# Fitting a nanobody to the loops of YoeB

The site on the bacterial endoribonuclease YoeB posed a problem of mixed chemistry. Built mostly from loops, it set aromatic rings and small nonpolar side chains beside charged groups, so a binder had to cover the former without leaving the latter stripped of water and unpaired.

Target sequence: MYLVKFARQAAKDARRLKSAGLDKKAKVLVAVVSKDPFGYPPAFEPLVGSLQGMYSRRINRQHRFVYEVIEGELEEGGVAYEGIVRVLSMWTHYESF

Starting nanobody: EVQLVESGGGLVQPGGSLRLSCAASRFTLRRFFMYWVRQAPGKGLEWVSEIEPKDGSTKYPDSVKGRFTISRDNAKNTLYLQMNSLRPEDTAVYYCAAGGSPPEELLGGQFAYRGQGTLVTVSS

All structures and effects here came from prediction, and no binding was measured. Residues are numbered sequentially along each chain, without an antibody numbering scheme.

The starting nanobody engaged the target mainly through its CDR1 and CDR3 loops. Each trial was compared with the baseline, the best design up to that point, and its swaps were discarded unless stated otherwise.

## Trial 1: G99F

Gly99 in CDR3, which grazed target Pro46, became phenylalanine. The predicted effect was negative. No reliable binding geometry emerged, perhaps because the loop had no room for a ring.

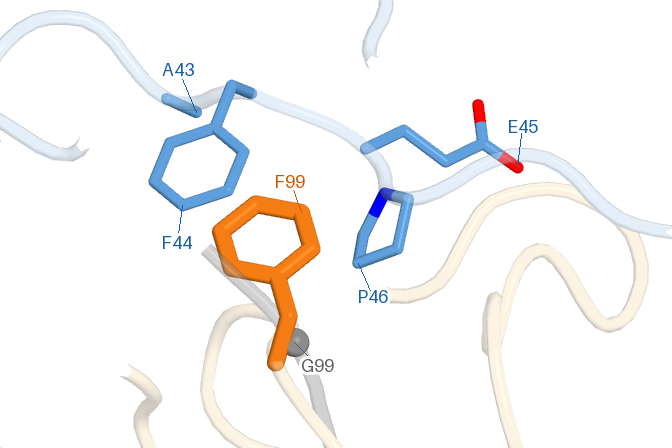
G99F is overlaid on the baseline pose, with the old residue gray, the new one orange and target Ala43, Phe44, Glu45 and Pro46 blue. These views use one predicted model apiece and draw its polar contacts as dashes; a bond that most other predictions lack is treated as absent in the text.

## Trial 2: F33I/G100P

Binder Phe33 rested against target Tyr40, while binder Gly100 shared a backbone hydrogen bond with target Phe44. Isoleucine and proline in their places reduced predicted binding and left the pose uncertain. Proline lacks an amide hydrogen and may have disrupted the backbone pairing, though neither swap was tested alone.

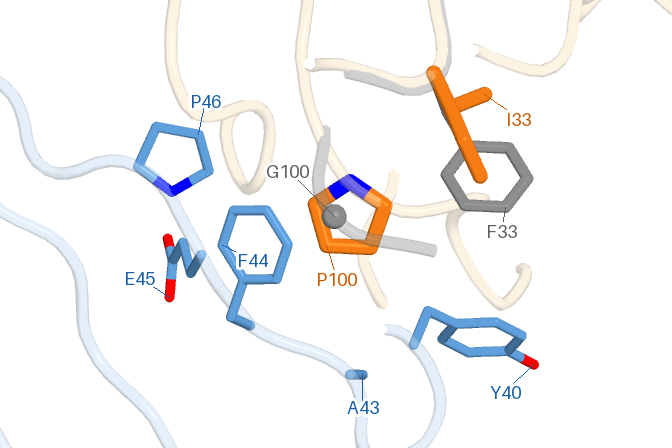
F33I/G100P is overlaid on the baseline pose near target Tyr40 and Phe44.

## Trial 3: F32Y/P102Y

Tyrosines replaced binder Phe32, nestled among target Phe38, Phe44, Pro46 and Tyr55, and binder Pro102, which met target Tyr40. The pair was computed to be unfavorable. The complex could not be placed with confidence; burying a hydroxyl or loosening CDR3 might have been responsible.

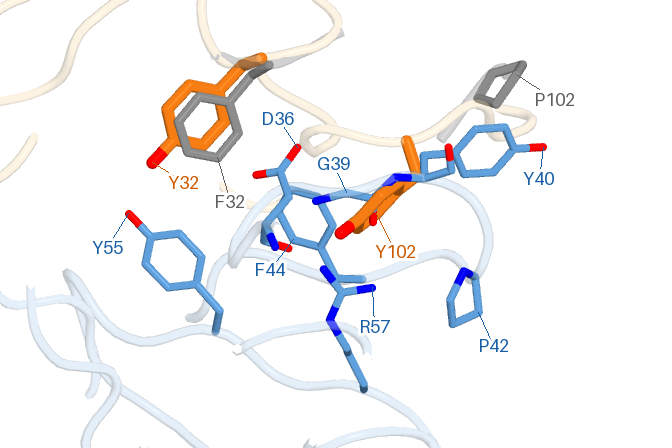
F32Y/P102Y is superimposed on the baseline pose beside target Tyr40, Phe44 and Tyr55.

## Trial 4: F32I/A98V/P102H

These swaps altered binder Phe32 in the target's aromatic cluster, Ala98 at the edge of target Pro46, and Pro102 against target Tyr40. Predicted binding was reduced, with no dependable pose. Losing the fit of either ring was a plausible cause, but the added bulk at 98 could also have mattered.

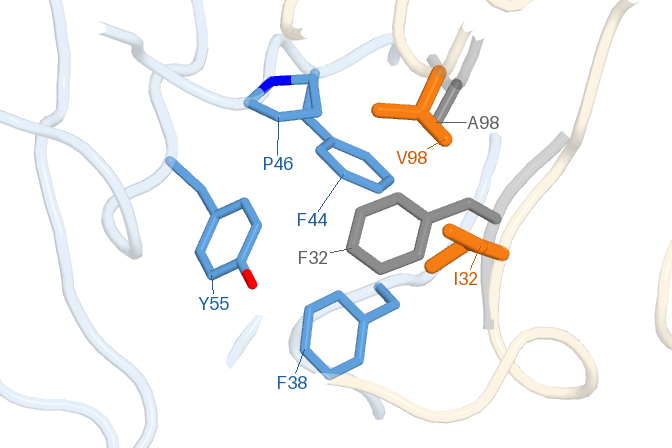
F32I and A98V are overlaid on the baseline pose with target Phe38, Phe44, Pro46 and Tyr55.

## Trial 5: E104H

Glu104 in CDR3, which had no persistent target contact, became histidine. The predicted effect was strongly positive, and the variant became the baseline. His104 had no steady partner either, so contacts did not explain the gain. A change in the loop's charge or preferred shape may have contributed.

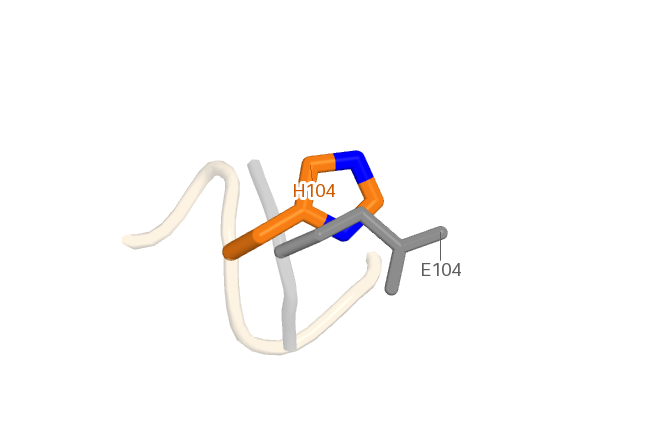
E104H is shown with no target residue near enough to draw.

## Trial 6: R31Y

Arg31 in CDR1 lay against target Phe38 and formed a salt bridge with target Glu71. With tyrosine there, predicted binding was greatly reduced and the pose became unreliable. Tyrosine offered a packing surface but no positive charge, suggesting that the ion pair mattered.

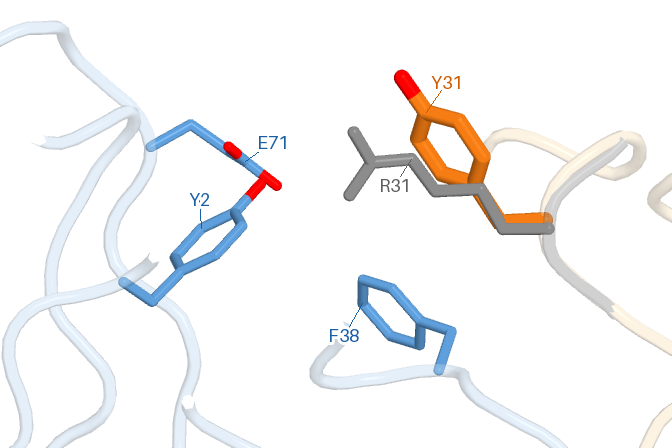
R31Y is laid onto the baseline pose near target Tyr2, Phe38 and Glu71.

## Trial 7: P102A/Y113F

Binder Pro102, touching target Tyr40, became alanine, and binder Tyr113, covering target Pro46 and Val48, became phenylalanine. This was computed to be highly unfavorable. No trustworthy complex resulted. Every variant lacking Pro102 had fared poorly, hinting that its rigid ring helped, although each carried other swaps.

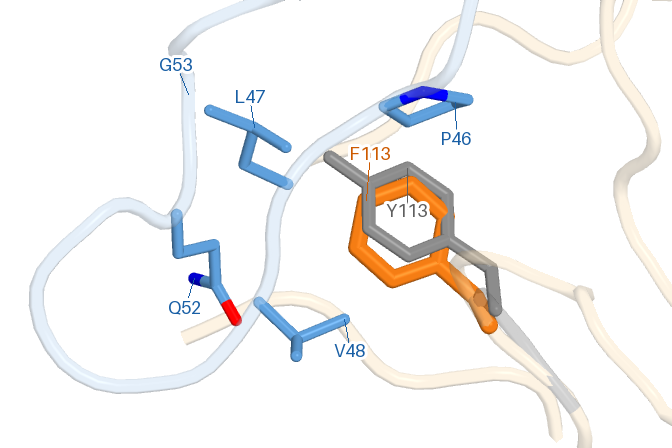
Y113F is overlaid on the baseline pose beside target Pro46, Val48 and Gln52.

## Trial 8: F33L/G99V

Leucine replaced binder Phe33 against target Tyr40, and valine replaced binder Gly99 at the margin of target Pro46. The predicted effect was strongly negative, and the binding mode was unresolved. Crowding at 99 would agree with trial 1, and lost aromatic contact at 33 may have added to it.

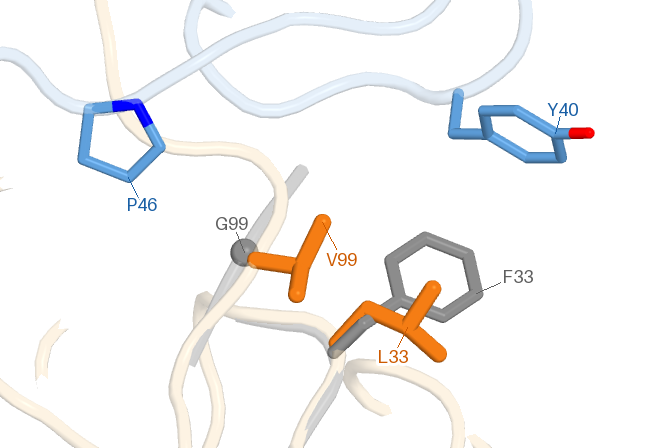
F33L/G99V is superimposed on the baseline pose with target Tyr40 and Pro46.

## Trial 9: S101M/L107E/Y113K

Three CDR3 residues changed: Ser101, touching target Tyr40 and Ala43; Leu107, brushing target Arg58; and Tyr113, over target Pro46 and Val48. Predicted binding improved, and all three swaps entered the baseline.

Met101 kept serine's partners and also reached target Glu45, Glu107 formed a salt bridge with Arg58, and Lys113 retained tyrosine's contacts. Methionine's longer chain plausibly covered more surface, but this trial could not apportion the gain.

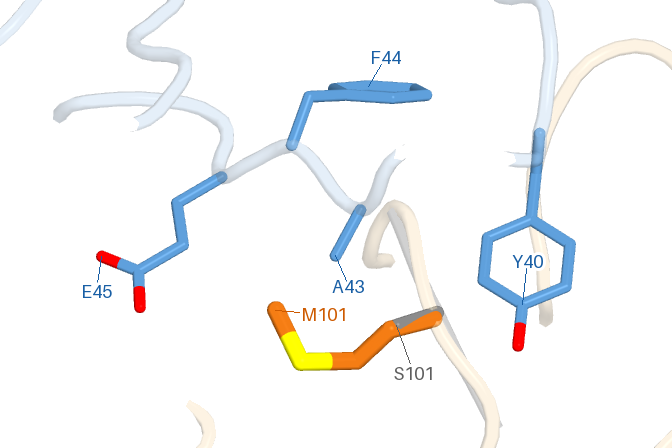
S101M is shown with target Tyr40, Ala43, Phe44 and Glu45.

## Trial 10: K113Y

Binder Lys113, lying across target Pro46 and Val48, reverted to tyrosine. The reversal was computed to be unfavorable. Tyr113 touched only Pro46; binder Ala112 also lost Val48, and binder Met101 lost target Tyr40, although binder Val2 gained target Gln52. Lysine's flexible chain apparently let this version of CDR3 settle better.

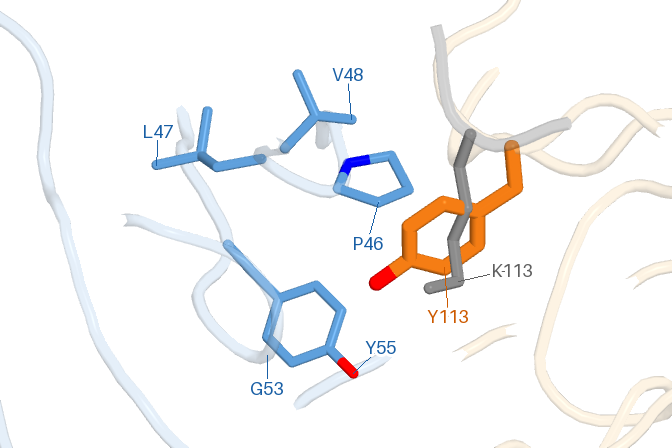
K113Y is shown near target Pro46, Val48 and Tyr55.

## Trial 11: G100I/M101K/E105A

In CDR3, Gly100 paired with the backbone of target Phe44, Met101 spanned target Tyr40, Ala43 and Glu45, and Glu105 hydrogen-bonded to Tyr40. Swapping all three sharply reduced predicted binding. With no credible pose to inspect, a branched side chain obstructing the backbone pairing was only one possible explanation.

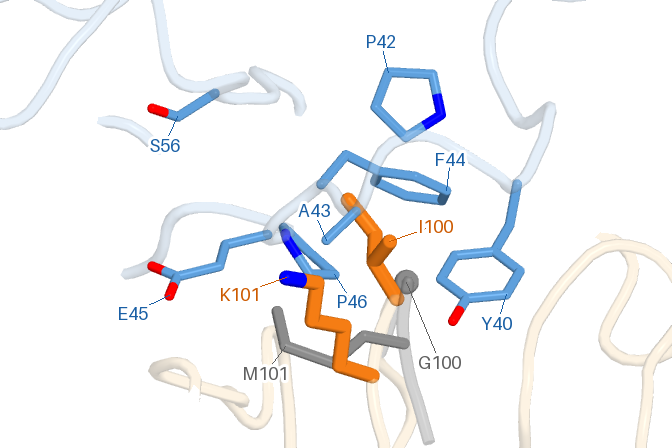
G100I and M101K are overlaid on the baseline pose near target Tyr40, Ala43, Phe44 and Glu45.

## Trial 12: P103A/Q110N

Pro103 and Gln110 in CDR3, neither in lasting contact with the target, became alanine and asparagine. The predicted effect was positive, and both swaps were carried forward. The new residues also lacked steady target partners, leaving the gain unexplained by contacts.

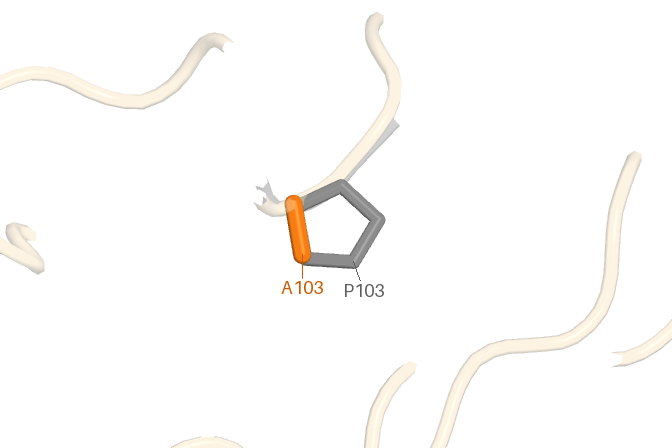
P103A is shown without target residues, none being close enough to draw.

## Trial 13: R31K/F32A/M101H

Binder Arg31 engaged target Phe38 and Glu71 and by now hydrogen-bonded to target Tyr2. Binder Phe32 sat among target Phe38, Phe44 and Tyr55, and Met101 lay along target Tyr40, Ala43 and Glu45. The triple swap was computed to be very unfavorable and gave no well-defined complex. Removing the ring at 32 may have left a cavity, though that effect was not isolated.

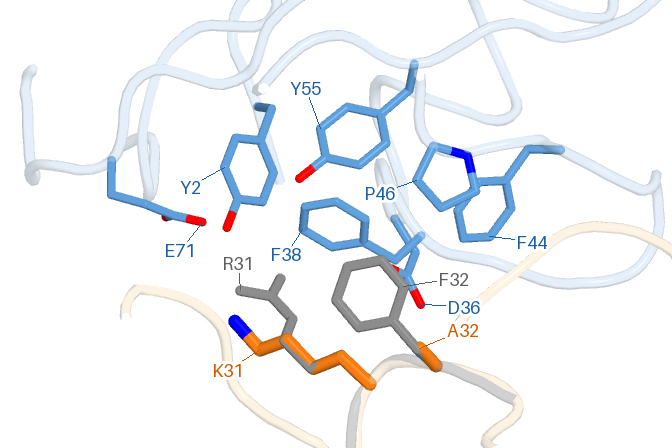
R31K and F32A are laid onto the baseline pose with target Phe38, Phe44, Tyr55 and Glu71.

## Trial 14: R31K/E105D/E107P

Binder Arg31, contacting target Tyr2, Phe38 and Glu71, changed together with Glu105, bonded to target Tyr40, and Glu107, now only skimming target Arg58. Predicted binding was essentially unchanged, and the baseline stood.

Lys31 lost the Tyr2 bond but kept Phe38 and the salt bridge, suggesting that either cation could serve. Asp105 only grazed Tyr40, and Pro107 made marginal contact with target Glu45.

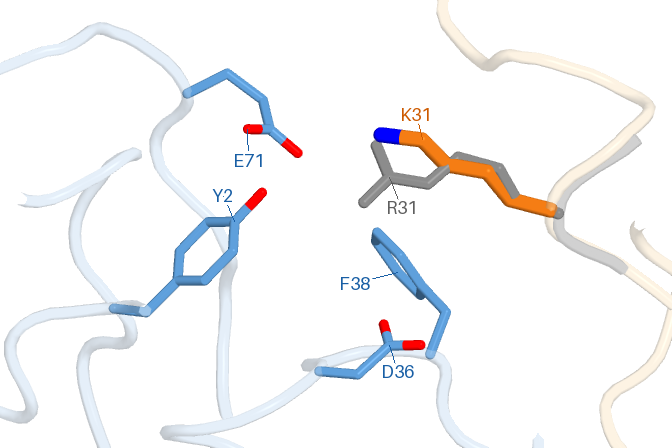
R31K is shown with target Tyr2, Asp36, Phe38 and Glu71.

## Trial 15: E107L

Binder Glu107, in faint contact with target Arg58, returned to leucine. The predicted effect was about neutral, so the swap was not kept. Leu107 found no steady partner, and binder Lys54 lost its salt bridge to target Asp36. Neither interaction appeared essential in this background.

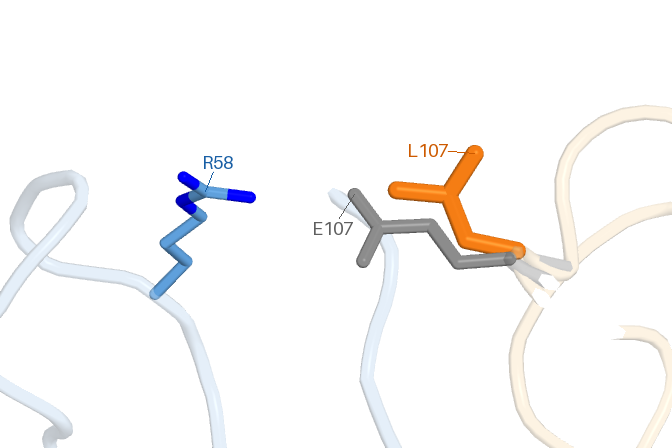
E107L is shown beside target Arg58.

## Trial 16: F32R

Arginine replaced binder Phe32 among target Phe38, Phe44 and Tyr55. Predicted binding was greatly reduced. Arg32 still touched Phe38 and Tyr55 and hydrogen-bonded to the latter, but lost Phe44. Binder Arg31 gained a salt bridge to target Asp36, while binder Ala112 and Lys113 both lost target Val48. The new polar contacts seemingly could not repay the lost nonpolar packing.

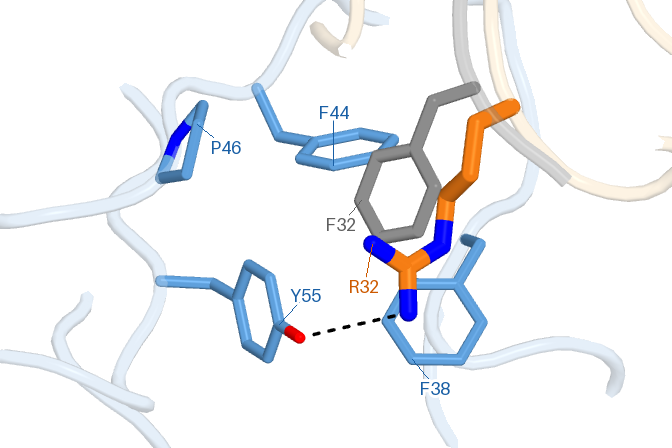
F32R is shown among target Phe38, Phe44, Pro46 and Tyr55.

## The best design: S101M/P103A/E104H/L107E/Q110N/Y113K

The design from trial 12, which included the swaps from trials 5 and 9, was best overall. Its interface was modelled confidently, and its predicted binding was greatly improved over the start.

Final sequence: EVQLVESGGGLVQPGGSLRLSCAASRFTLRRFFMYWVRQAPGKGLEWVSEIEPKDGSTKYPDSVKGRFTISRDNAKNTLYLQMNSLRPEDTAVYYCAAGGMPAHELEGGNFAKRGQGTLVTVSS

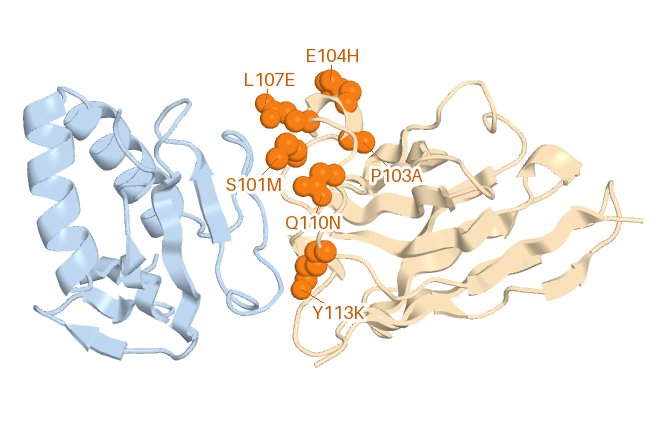
The final complex is shown with the target pale blue, the binder pale orange and the side chains that differ from the start as orange spheres.

In CDR1, the predictions favored phenylalanine at 32 against target Phe38, Phe44 and Tyr55, and a cation at 31 facing target Glu71. In CDR3, they favored glycine at 99 and at 100, where the backbone paired with target Phe44. Binder Phe33, Met101, Pro102 and Glu105 surrounded target Tyr40, although the evidence for these, as for Gly100, came only from combined swaps. Lysine was preferred to tyrosine at 113, over target Pro46 and Val48, and histidine to glutamate at 104, despite its lack of steady contact. Position 107 was tolerant.

The predictions disfavored arginine at 32, tyrosine at 31 and bulk at 99 and, less certainly, any loss of Phe33, Gly100 or Pro102. An extra hydrogen bond or salt bridge brought no net predicted benefit when it came at the cost of nonpolar packing.